Reshaping an antibody interface against an Actinomycetes glutaredoxin

One arginine, in a loop of this Actinomycetes glutaredoxin, meets all three heavy-chain CDRs of an antibody Fv. The glutaredoxin is the target and the Fv is the binder.

Target sequence: MGEIVLYGADWCGDCRRAKAWLREHEVPFTEVDVEHDDAARDRAVEIAGGRRNIPVIVLPDGQVLVEPTNVQLAAAVNG

Starting Fv: VH: EVQLQQSGPELVKPGASVKISCKASGYTFTKYTMNWVKQSPEKSLEWIGEMITSTGFTTYNQNFKAKATLTVDQSSSTAYMQLKSLTSEDSAVYYCARTPLEFSPKLNYAMDVWGTGTTVTVSS VL: DIQMTQSPASLSASVGATVTITCRTSENIRDYLAWYQQRQGKSPQLLVYAADNLADGVPSRFSGSGSGTQYSLKINSLQSEDVARYYCQHSYTTPYTFGGGTQLEIK

Backbone model:
């Protein structure tokens, strides 16, 4: 089982909600800061297909979730 | 002063191609994406696509994917849009417009500066 | 695609009046909403971003409000230079889409 990558920013409420869910369910992830890293910013927008919505969450199988609800996140992690 | 200066009007025949330029000045080109927007009487304003100017990554409106090609020359801070296989339906005013490329708590993802506009007229 | 329904299509009001233009969206766009002003023969200019943030240099008589699927642009103390066409636009998902516009006239 590979590790989830979460592109986000500290001020982002949806990012905090998604991280809280991942931590509560003991799902490991790497956080990437898109606010202070131009390359990470550009990469997150490219992964999201041009959208400026965060969090952008990449699962180990390559599935991409953009601004997911906890229900969507649970479905992707458990599926 | 931030400016997006577009190339002049085009009068072209059906089936031809045109390439419109948009020269940026007064700001750091790679800190903004470049959008292109069509203005016609029938459909008012339509977003054509958006480019990350530092990498060239482009997102197109599906309706324009076969019509428009967006490119950029970073060294001259110039964005381009090529329109191909022109018909009378392509007659419009075309704008370039920049959008901040940063994640912001203010959600400032609007087109904050627009180009001067380029009128394309496709003769019948 | 997210539909942007703007109303009214046109309106006429006296100098000094307060007017409101509305923009209804087919989906929740989470405040990714901008308002533009386009004077006759000119390029559009940004008035409001993120639903309620006034762009730099825009007179304070303009204001934006709303959330979810319904947003408004308000112009207090209408002035003659406010004659223009006004557009809402969302940037929530691609493609970005615009409202059909509202033509404002002074009577």
């Amino acid at each position: 089982m590979g590790e989830i990558v979460l592109y986000g920013a500290d001020w982002c409420g949806d990012c905090r909600r998604a991280k809280a869910w991942l931590r509560e369910h003991e799902v490991p992830f790497t956080e990437v800061d898109v606010e202070h890293d131009d390359a990470a910013r550009d990469r997150a927008v490219e992964i999201a297909g041009g959208r400026r919505n965060i969090p952008v969450i990449v699962l180990p199988d390559g599935q991409v979730l953009v601004e997911p609800t906890n229900v969507q996140l649970a479905a992707a992690v458990n599926g | 002063e931030v400016q997006l200066q577009q190339s002049g009007p085009e009068l072209v025949k059906p089936g031809a191609s045109v390439k419109i330029s948009c020269k940026a000045s007064g700001y750091t080109f790679t800190k903004y994406t470049m959008n292109w927007v069509k203005q016609s009487p029938e459909k008012s304003l339509e977003w054509i696509g958006e480019m990350i100017t530092s990498t060239g990554f482009t997102t197109y409106n599906q309706n324009f994917k076969a019509k428009a090609t967006l490119t950029v020359d970073q060294s001259s801070s110039t964005a381009y849009m090529q329109l191909k296989s022109l018909t009378s339906e392509d007659s419009a005013v075309y704008y370039c417009a920049r959008t901040p490329l940063e994640f912001s708590p203010k959600l400032n993802y609007a087109m904050d500066v627009w180009g001067t506009g380029t009128t394309v007229t496709v003769s019948s | 695609d997210i539909q942007m329904t703007q109303s009214p299509a046109s309106l006429s009001a006296s100098v000094g009046a307060t007017v409101t233009i509305t923009c209804r969206t087919s989906e929740n766009i989470r405040d990714y909403l901008a308002w533009y002003q386009q004077r006759q023969g000119k390029s559009p200019q940004l008035l409001v971003y993120a639903a309620d943030n006034l762009a730099d240099g825009v007179p304070s008589r303009f204001s934006g409000s709303g959330s979810g699927t319904q947003y408004s642009l308000k112009i207090n103390s209408l002035q003659s230079e406010d004659v223009a066409r006004y557009y809402c636009q969302h940037s929530y998902t691609t493609p970005y889409t615009f409202g059909g516009g509202t033509q404002l006239e002074i009577k």

All structures here are predictions, and every change in binding is computed from them rather than measured. Numbering runs sequentially along each chain. Binder residues are labelled heavy or light, and the rest belong to the target.

The arginine is R52. It forms a salt bridge with heavy E50, hydrogen-bonds to heavy T33 and the backbone of heavy P100, and rests against heavy Y109. CDR-H2 lies along a target helix bearing D42, V45 and E46, while heavy F103 nestles among V34, R41, A44, V45, R52 and I54. The light chain reaches D14, R51, N53 and E67.

Each design is built on, and compared with, the best so far, called the reference.

1. If light R30N and light Y32L are introduced, binding is predicted to weaken. In CDR-L1, the arginine forms salt bridges with D14 and E67, and the tyrosine hydrogen-bonds to N53. Their replacements only graze the target, and light Y92 also loses its hydrogen bond to E67. Removing a positive charge beside acidic residues is a plausible cost, though the swaps are not tested separately.

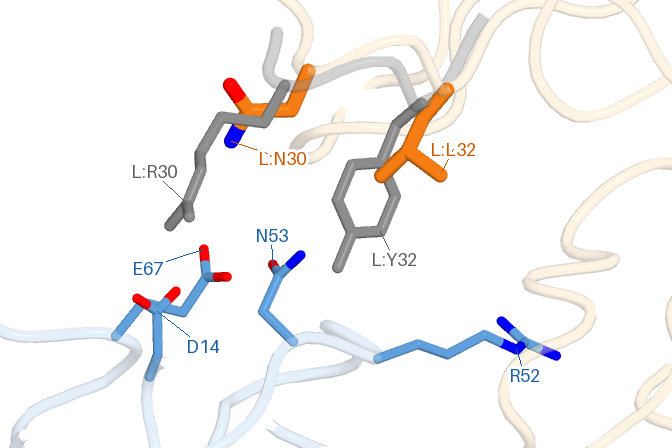
Light R30N and light Y32L near D14, R52, N53 and E67, with old side chains gray, new ones orange and target residues blue. The close-ups each come from a single predicted structure, whose polar contacts are dashed; the text goes by what most predictions agree on, which may be fewer bonds.

2. The computed verdict on heavy K31N, T33W, T59K and L101Q is strongly affinity-reducing. In the reference, heavy T33 hydrogen-bonds to R52, heavy T59 bonds to the G49 backbone and heavy L101 lies against R41, while heavy K31 has no lasting partner. The new complex cannot be modelled reliably. Tryptophan may crowd R52, but no contacts are available to confirm this.

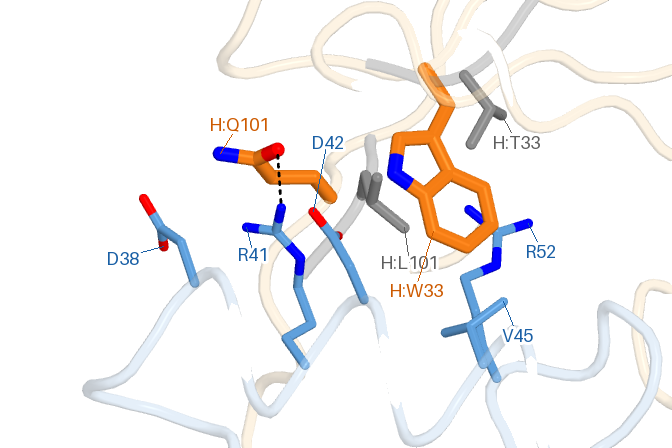
Heavy L101Q and heavy T33W with target D38, R41, D42, V45 and R52.

3. With heavy K31Y and light Y32S present, the binder's hold is expected to loosen. The new CDR-H1 tyrosine only brushes D38 and R41. The serine, probably too short to reach, gives up the hydrogen bond to N53. Light Y92 also leaves N53, and heavy T55 loses its bond to E46.

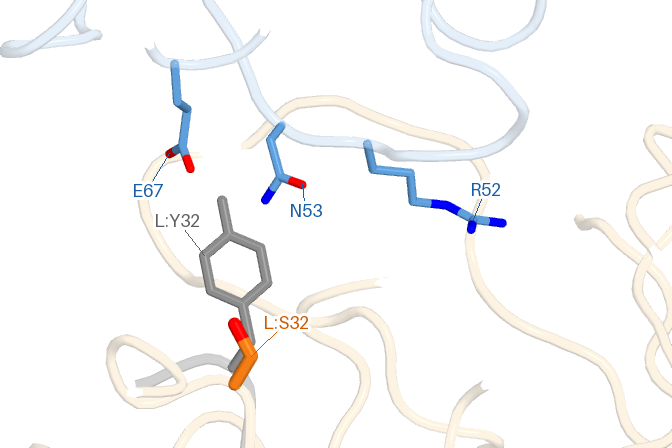
Light Y32S beside target R52, N53 and E67.

4. Carrying heavy F57Y and light T94R, the Fv is predicted to be a weaker binder than the reference. The tyrosine stays against E46 and adds G49. The CDR-L3 arginine, replacing a loosely engaged threonine, hydrogen-bonds to the G50 backbone but brings positive charge near R52. The bonds from heavy T33 to R52 and heavy T55 to E46 disappear, which may outweigh the gains.

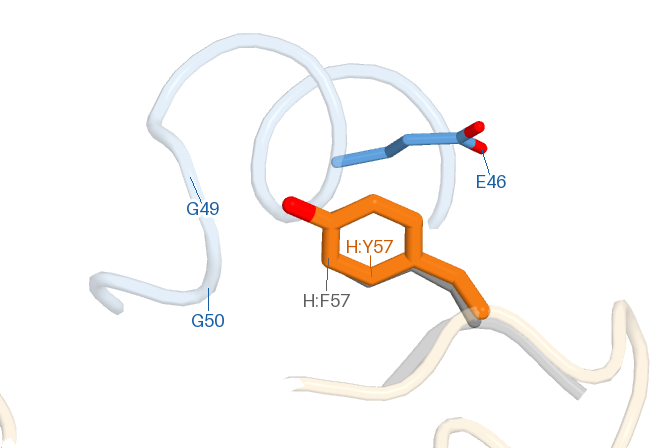
Heavy F57Y beside target E46, G49 and G50.

5. Checked in silico, heavy Y109V with light T94V looks like an upgrade. Heavy V109 still rests against R52, as the tyrosine does. Light V94 settles onto G50, whereas threonine only skims G49 and R51, and heavy K31 gains a salt bridge with D38. Valine has threonine's shape without the hydroxyl, so it may lie more comfortably against this glycine-rich loop. Both swaps enter the reference.

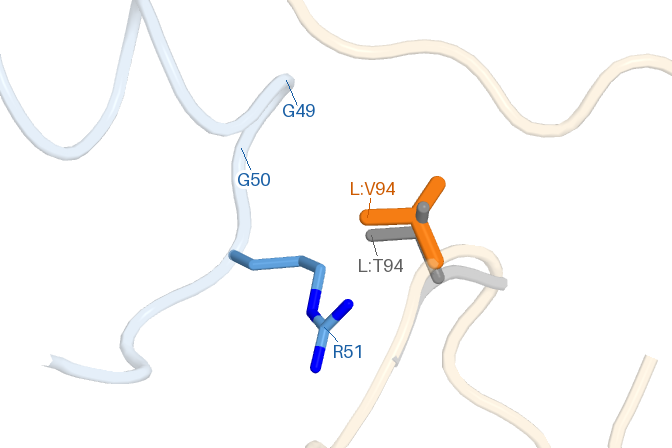
Light T94V beside target G49, G50 and R51.

6. The design with heavy T30K and heavy E50F is modelled as a compromised binder. Heavy position 30 stays at the fringe of R41. Phenylalanine finds V45 and G50, but the glutamate's salt bridge to R52 is gone, along with the hydrogen bond from heavy T33. Nonpolar contact seems a poor trade for the polar partners of an enclosed arginine.

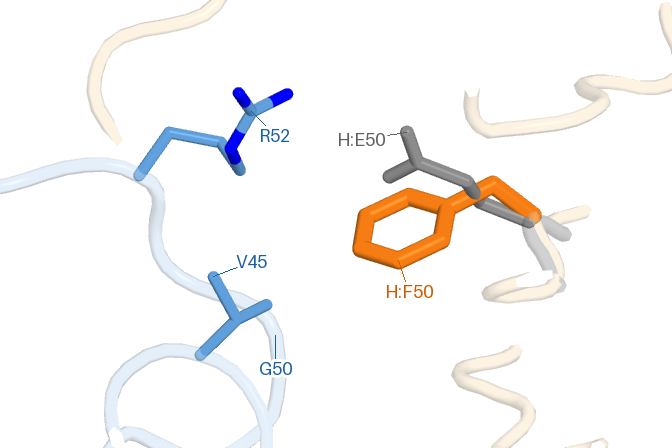
Heavy E50F beside target V45, G50 and R52.

7. If heavy T59N and heavy S104M are introduced, predicted binding weakens sharply. Heavy T59 sits against G50 in the current reference, whereas asparagine shifts to G49 and bonds to its backbone. Methionine, like serine, hardly reaches W11. Hydrogen bonds from heavy T55 to E46 and light Y92 to E67 are lost, but other contacts appear, so the size of the drop is not well explained.

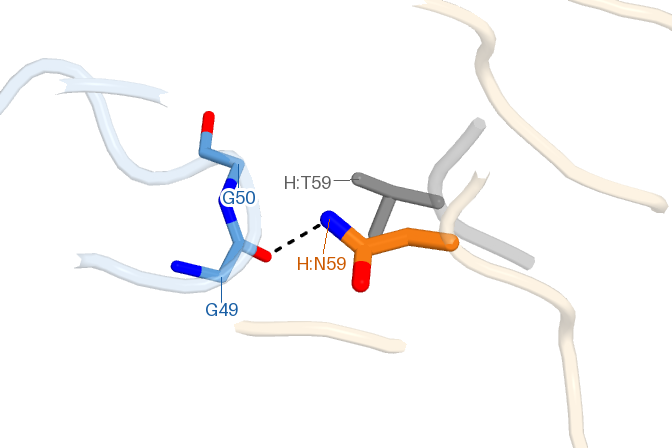
Heavy T59N beside target G49 and G50.

8. The prediction for heavy I52R with heavy S104Q is strongly affinity-reducing. Heavy I52 normally covers V45 on the helix, a match of nonpolar side chains, while heavy S104 only grazes W11. No dependable arrangement emerges for the new complex. A long, charged side chain probably suits the valine surface badly, especially with target arginines nearby.

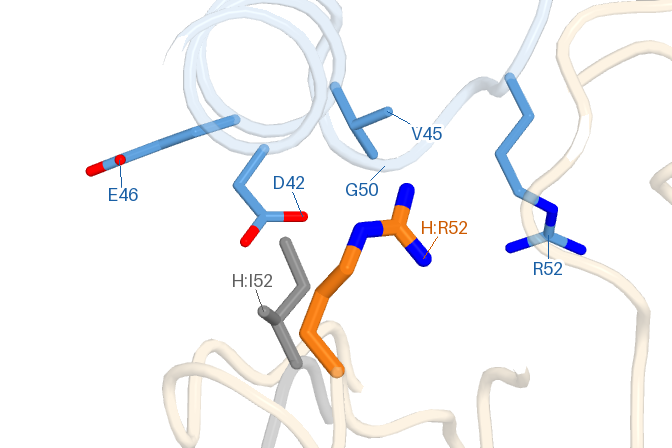
Heavy I52R with target D42, V45, E46, G50 and R52.

9. Provided heavy I52K and heavy E102Q are present, the hold is expected to loosen greatly. Again a positive charge replaces the isoleucine over V45, and again the Fv cannot be placed with any certainty. Heavy E102 has only glancing contact with R41 and R52, but neutralizing it may remove some longer-range attraction to them.

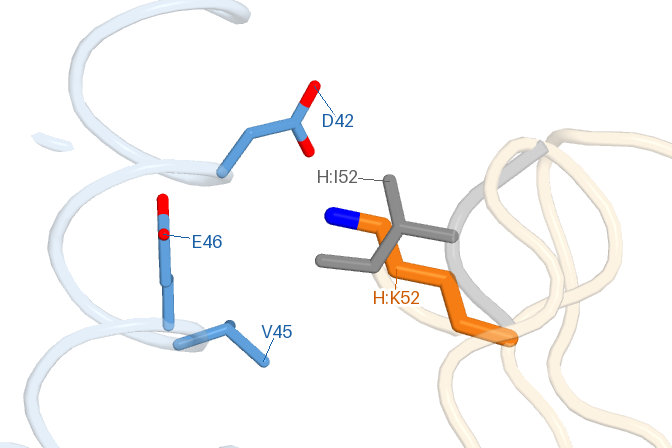
Heavy I52K beside target D42, V45 and E46.

10. Carrying heavy V109Y and light Y32R, the Fv is predicted to be a stronger binder than the reference. The heavy swap restores the original tyrosine, still against R52. Light R32 trades a hydrogen bond to N53 for a salt bridge with E67, joining light R30 at that acidic residue, and heavy L107 gains contact with W11. Better charge pairing is a likely contributor. Both swaps are carried forward.

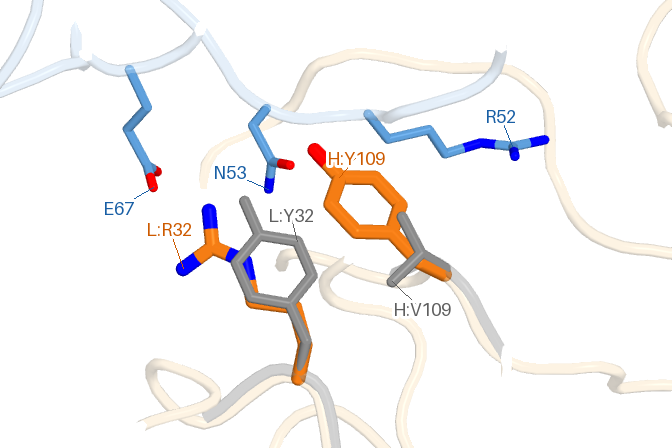
Light Y32R and heavy V109Y with target R52, N53 and E67.

11. In silico, heavy F57Y with light Y92H looks like a downgrade. Either ring at heavy position 57 lies against E46. Light Y92, however, leans on N53 and hydrogen-bonds to E67, while the smaller histidine scarcely reaches either. Hydrogen bonds from heavy T33 to R52 and heavy L101 to R41 also go. The lost reach may matter, although heavy F57Y has now appeared in two unfavorable designs.

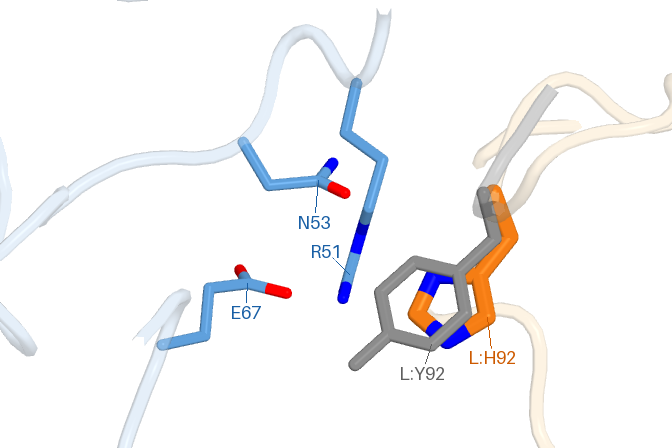
Light Y92H beside target R51, N53 and E67.

12. The design with heavy T55S and heavy L101M behaves computationally as a poorer binder. Serine keeps the hydrogen bond to E46. Methionine spreads across R41, D42 and V45 but lacks the leucine's backbone bond to R41. Heavy T59 also slips off G50 and heavy L107 off W11, suggesting that wider contact with the helix has a price elsewhere.

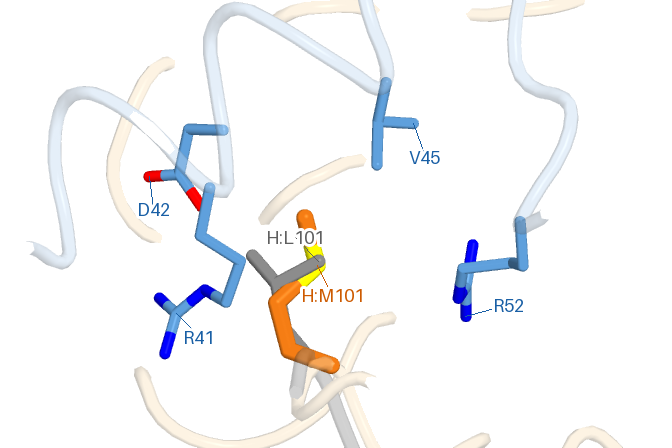
Heavy L101M with target R41, D42, V45 and R52.

13. If heavy L101M is introduced with light D52S, binding is predicted to weaken. Light position 52, in CDR-L2, has no stable target contact before or after. Methionine again exchanges the backbone bond to R41 for broader contact with the helix, and heavy L107 again leaves W11. The same result with a different companion swap casts suspicion on methionine without isolating it.

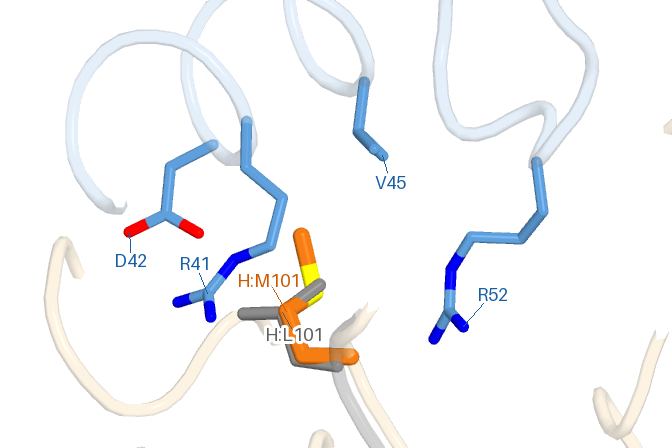
Heavy L101M amid target R41, D42, V45 and R52.

14. The computed verdict on heavy T33S, T55S and L101S with light T93N is roughly affinity-neutral. Heavy S33 and heavy S55 retain a hydroxyl and their bonds to R52 and E46. Heavy S101 still touches R41, with its backbone bond now going to R52. Light N93 hydrogen-bonds to R51, which threonine only brushes. Losses elsewhere, including light Y92 against N53, may cancel the gains. The reference stays unchanged.

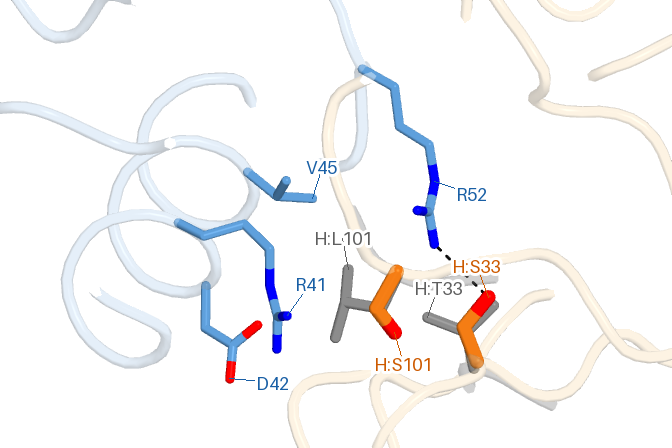
Heavy L101S and heavy T33S with target R41, D42, V45 and R52.

15. With heavy T33S, heavy T55S, light T93G and light Y96R present, the hold is expected to tighten. Heavy S33 keeps its bond to R52, heavy S55 moves from E46 to lie against D42, and light position 93 remains marginal to R51. Light R96 replaces the tyrosine's hydrogen bond to R52 with one to the G50 backbone, despite bringing like charges close. Heavy I52 gains D42, heavy S54 bonds to R41 and light V94 reaches R51, though heavy L101 loses its backbone bond. A better overall fit may offset the repulsion. All four swaps join the reference.

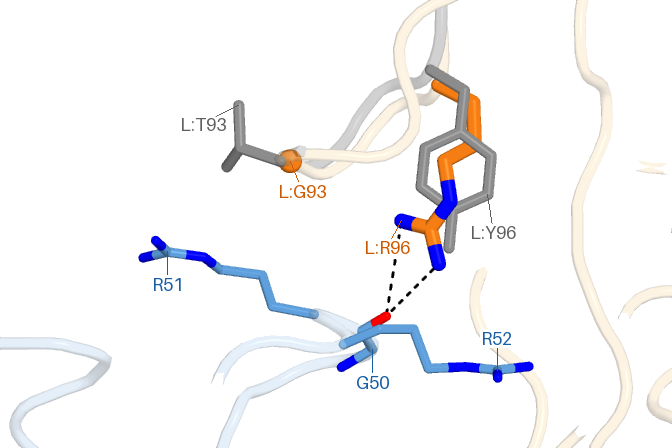
Light Y96R and light T93G with target G50, R51 and R52.

16. Carrying heavy E50W and light Y92Q, the Fv is predicted to be a much weaker binder than the reference. Tryptophan covers V45, G50 and R52 but cannot replace the salt bridge, and heavy S33 loses its bond to R52. Glutamine keeps only faint contact where light Y92 engages N53 and E67. Both swaps remove polar interactions, and either could account for much of the drop.

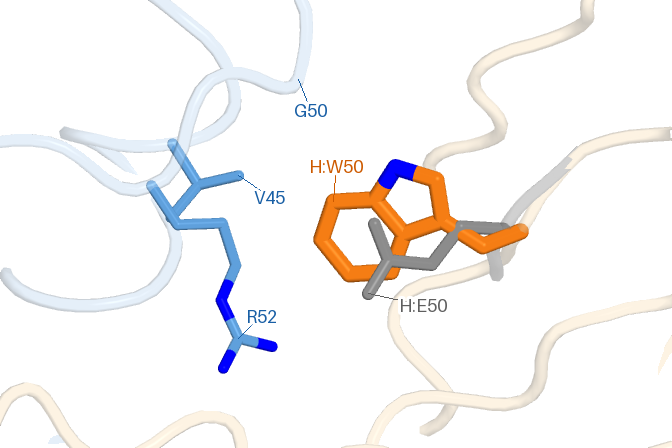
Heavy E50W beside target V45, G50 and R52.

17. Checked in silico, heavy T59L with heavy L101W looks like a major downgrade. Leucine extends the threonine's contact with G50 to G49. Tryptophan reaches beyond R41 to V45 and R52, and hydrogen-bonds to R41 and D42. Meanwhile heavy I52 leaves D42 and heavy S54 loses its bond to R41. The added bulk may displace CDR-H2, but the contacts alone do not explain so large a loss.

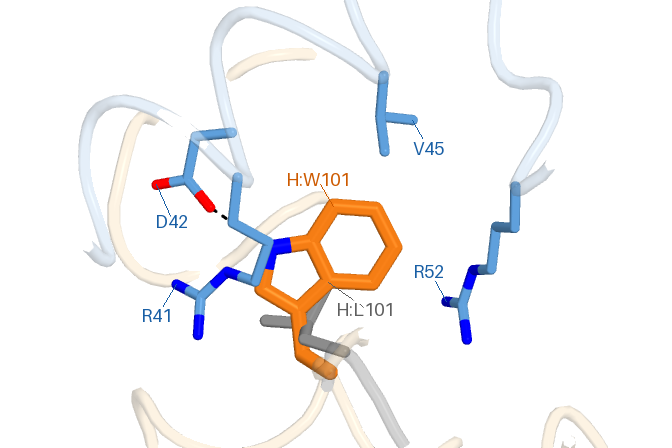
Heavy L101W with target R41, D42, V45 and R52.

18. The design with heavy F57R, P100S and Y109A plus light R96F is modelled as a severely compromised binder. Heavy R57 adds a salt bridge to E46, while heavy S100 and heavy A109 preserve contact with R52. Light F96 touches G50 without the arginine's hydrogen bond, and heavy S54 loses its bond to R41. Giving up proline's rigidity and tyrosine's broad face may leave R52 less well supported, though the four swaps cannot be disentangled.

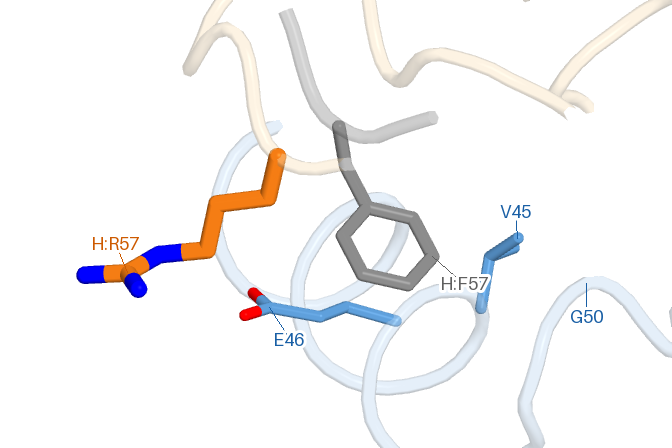
Heavy F57R beside target V45, E46 and G50.

Design 15 is the best overall and is predicted to bind far better than the starting Fv, with a confidently modelled interface. It carries heavy T33S and T55S, together with light Y32R, T93G, T94V and Y96R.

Final Fv: VH: EVQLQQSGPELVKPGASVKISCKASGYTFTKYSMNWVKQSPEKSLEWIGEMITSSGFTTYNQNFKAKATLTVDQSSSTAYMQLKSLTSEDSAVYYCARTPLEFSPKLNYAMDVWGTGTTVTVSS VL: DIQMTQSPASLSASVGATVTITCRTSENIRDRLAWYQQRQGKSPQLLVYAADNLADGVPSRFSGSGSGTQYSLKINSLQSEDVARYYCQHSYGVPRTFGGGTQLEIK

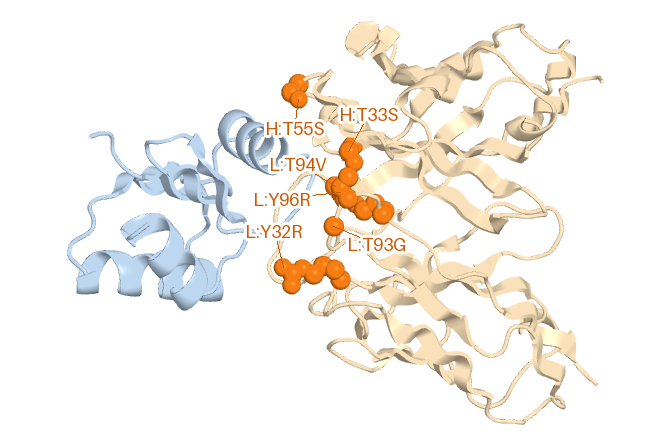
The final complex, with the target pale blue, the binder pale orange and side chains that differ from the start as orange spheres.

The predictions favor a binder that surrounds R52 with an acid at heavy 50, a small hydroxyl side chain at heavy 33 and the backbone of heavy P100. Along the helix, they favor nonpolar heavy I52 over V45, heavy F57 against E46 and small polar residues at heavy 54 and 55. Heavy F103, never swapped, supplies broad aromatic contact that includes W11, V34, V45 and I54.

On the light side, the favored pattern is positive charge at light 30 and 32, facing the acidic patch of D14 and E67, with light Y92 spanning N53 and E67. The loop around G50 accepts compact, nonpolar light V94 and a hydrogen bond from light R96.

Because swaps always come in groups, the warnings are inferences. The predictions argue against aromatic rings at heavy 50, positive charge at heavy 52, shorter side chains at light 30, 32 and 92, and replacing heavy F57 or heavy T59. At heavy 101, leucine or serine fares better than longer or bulkier residues. Extra contact is seldom favored when it costs the polar partners of R52 or E67.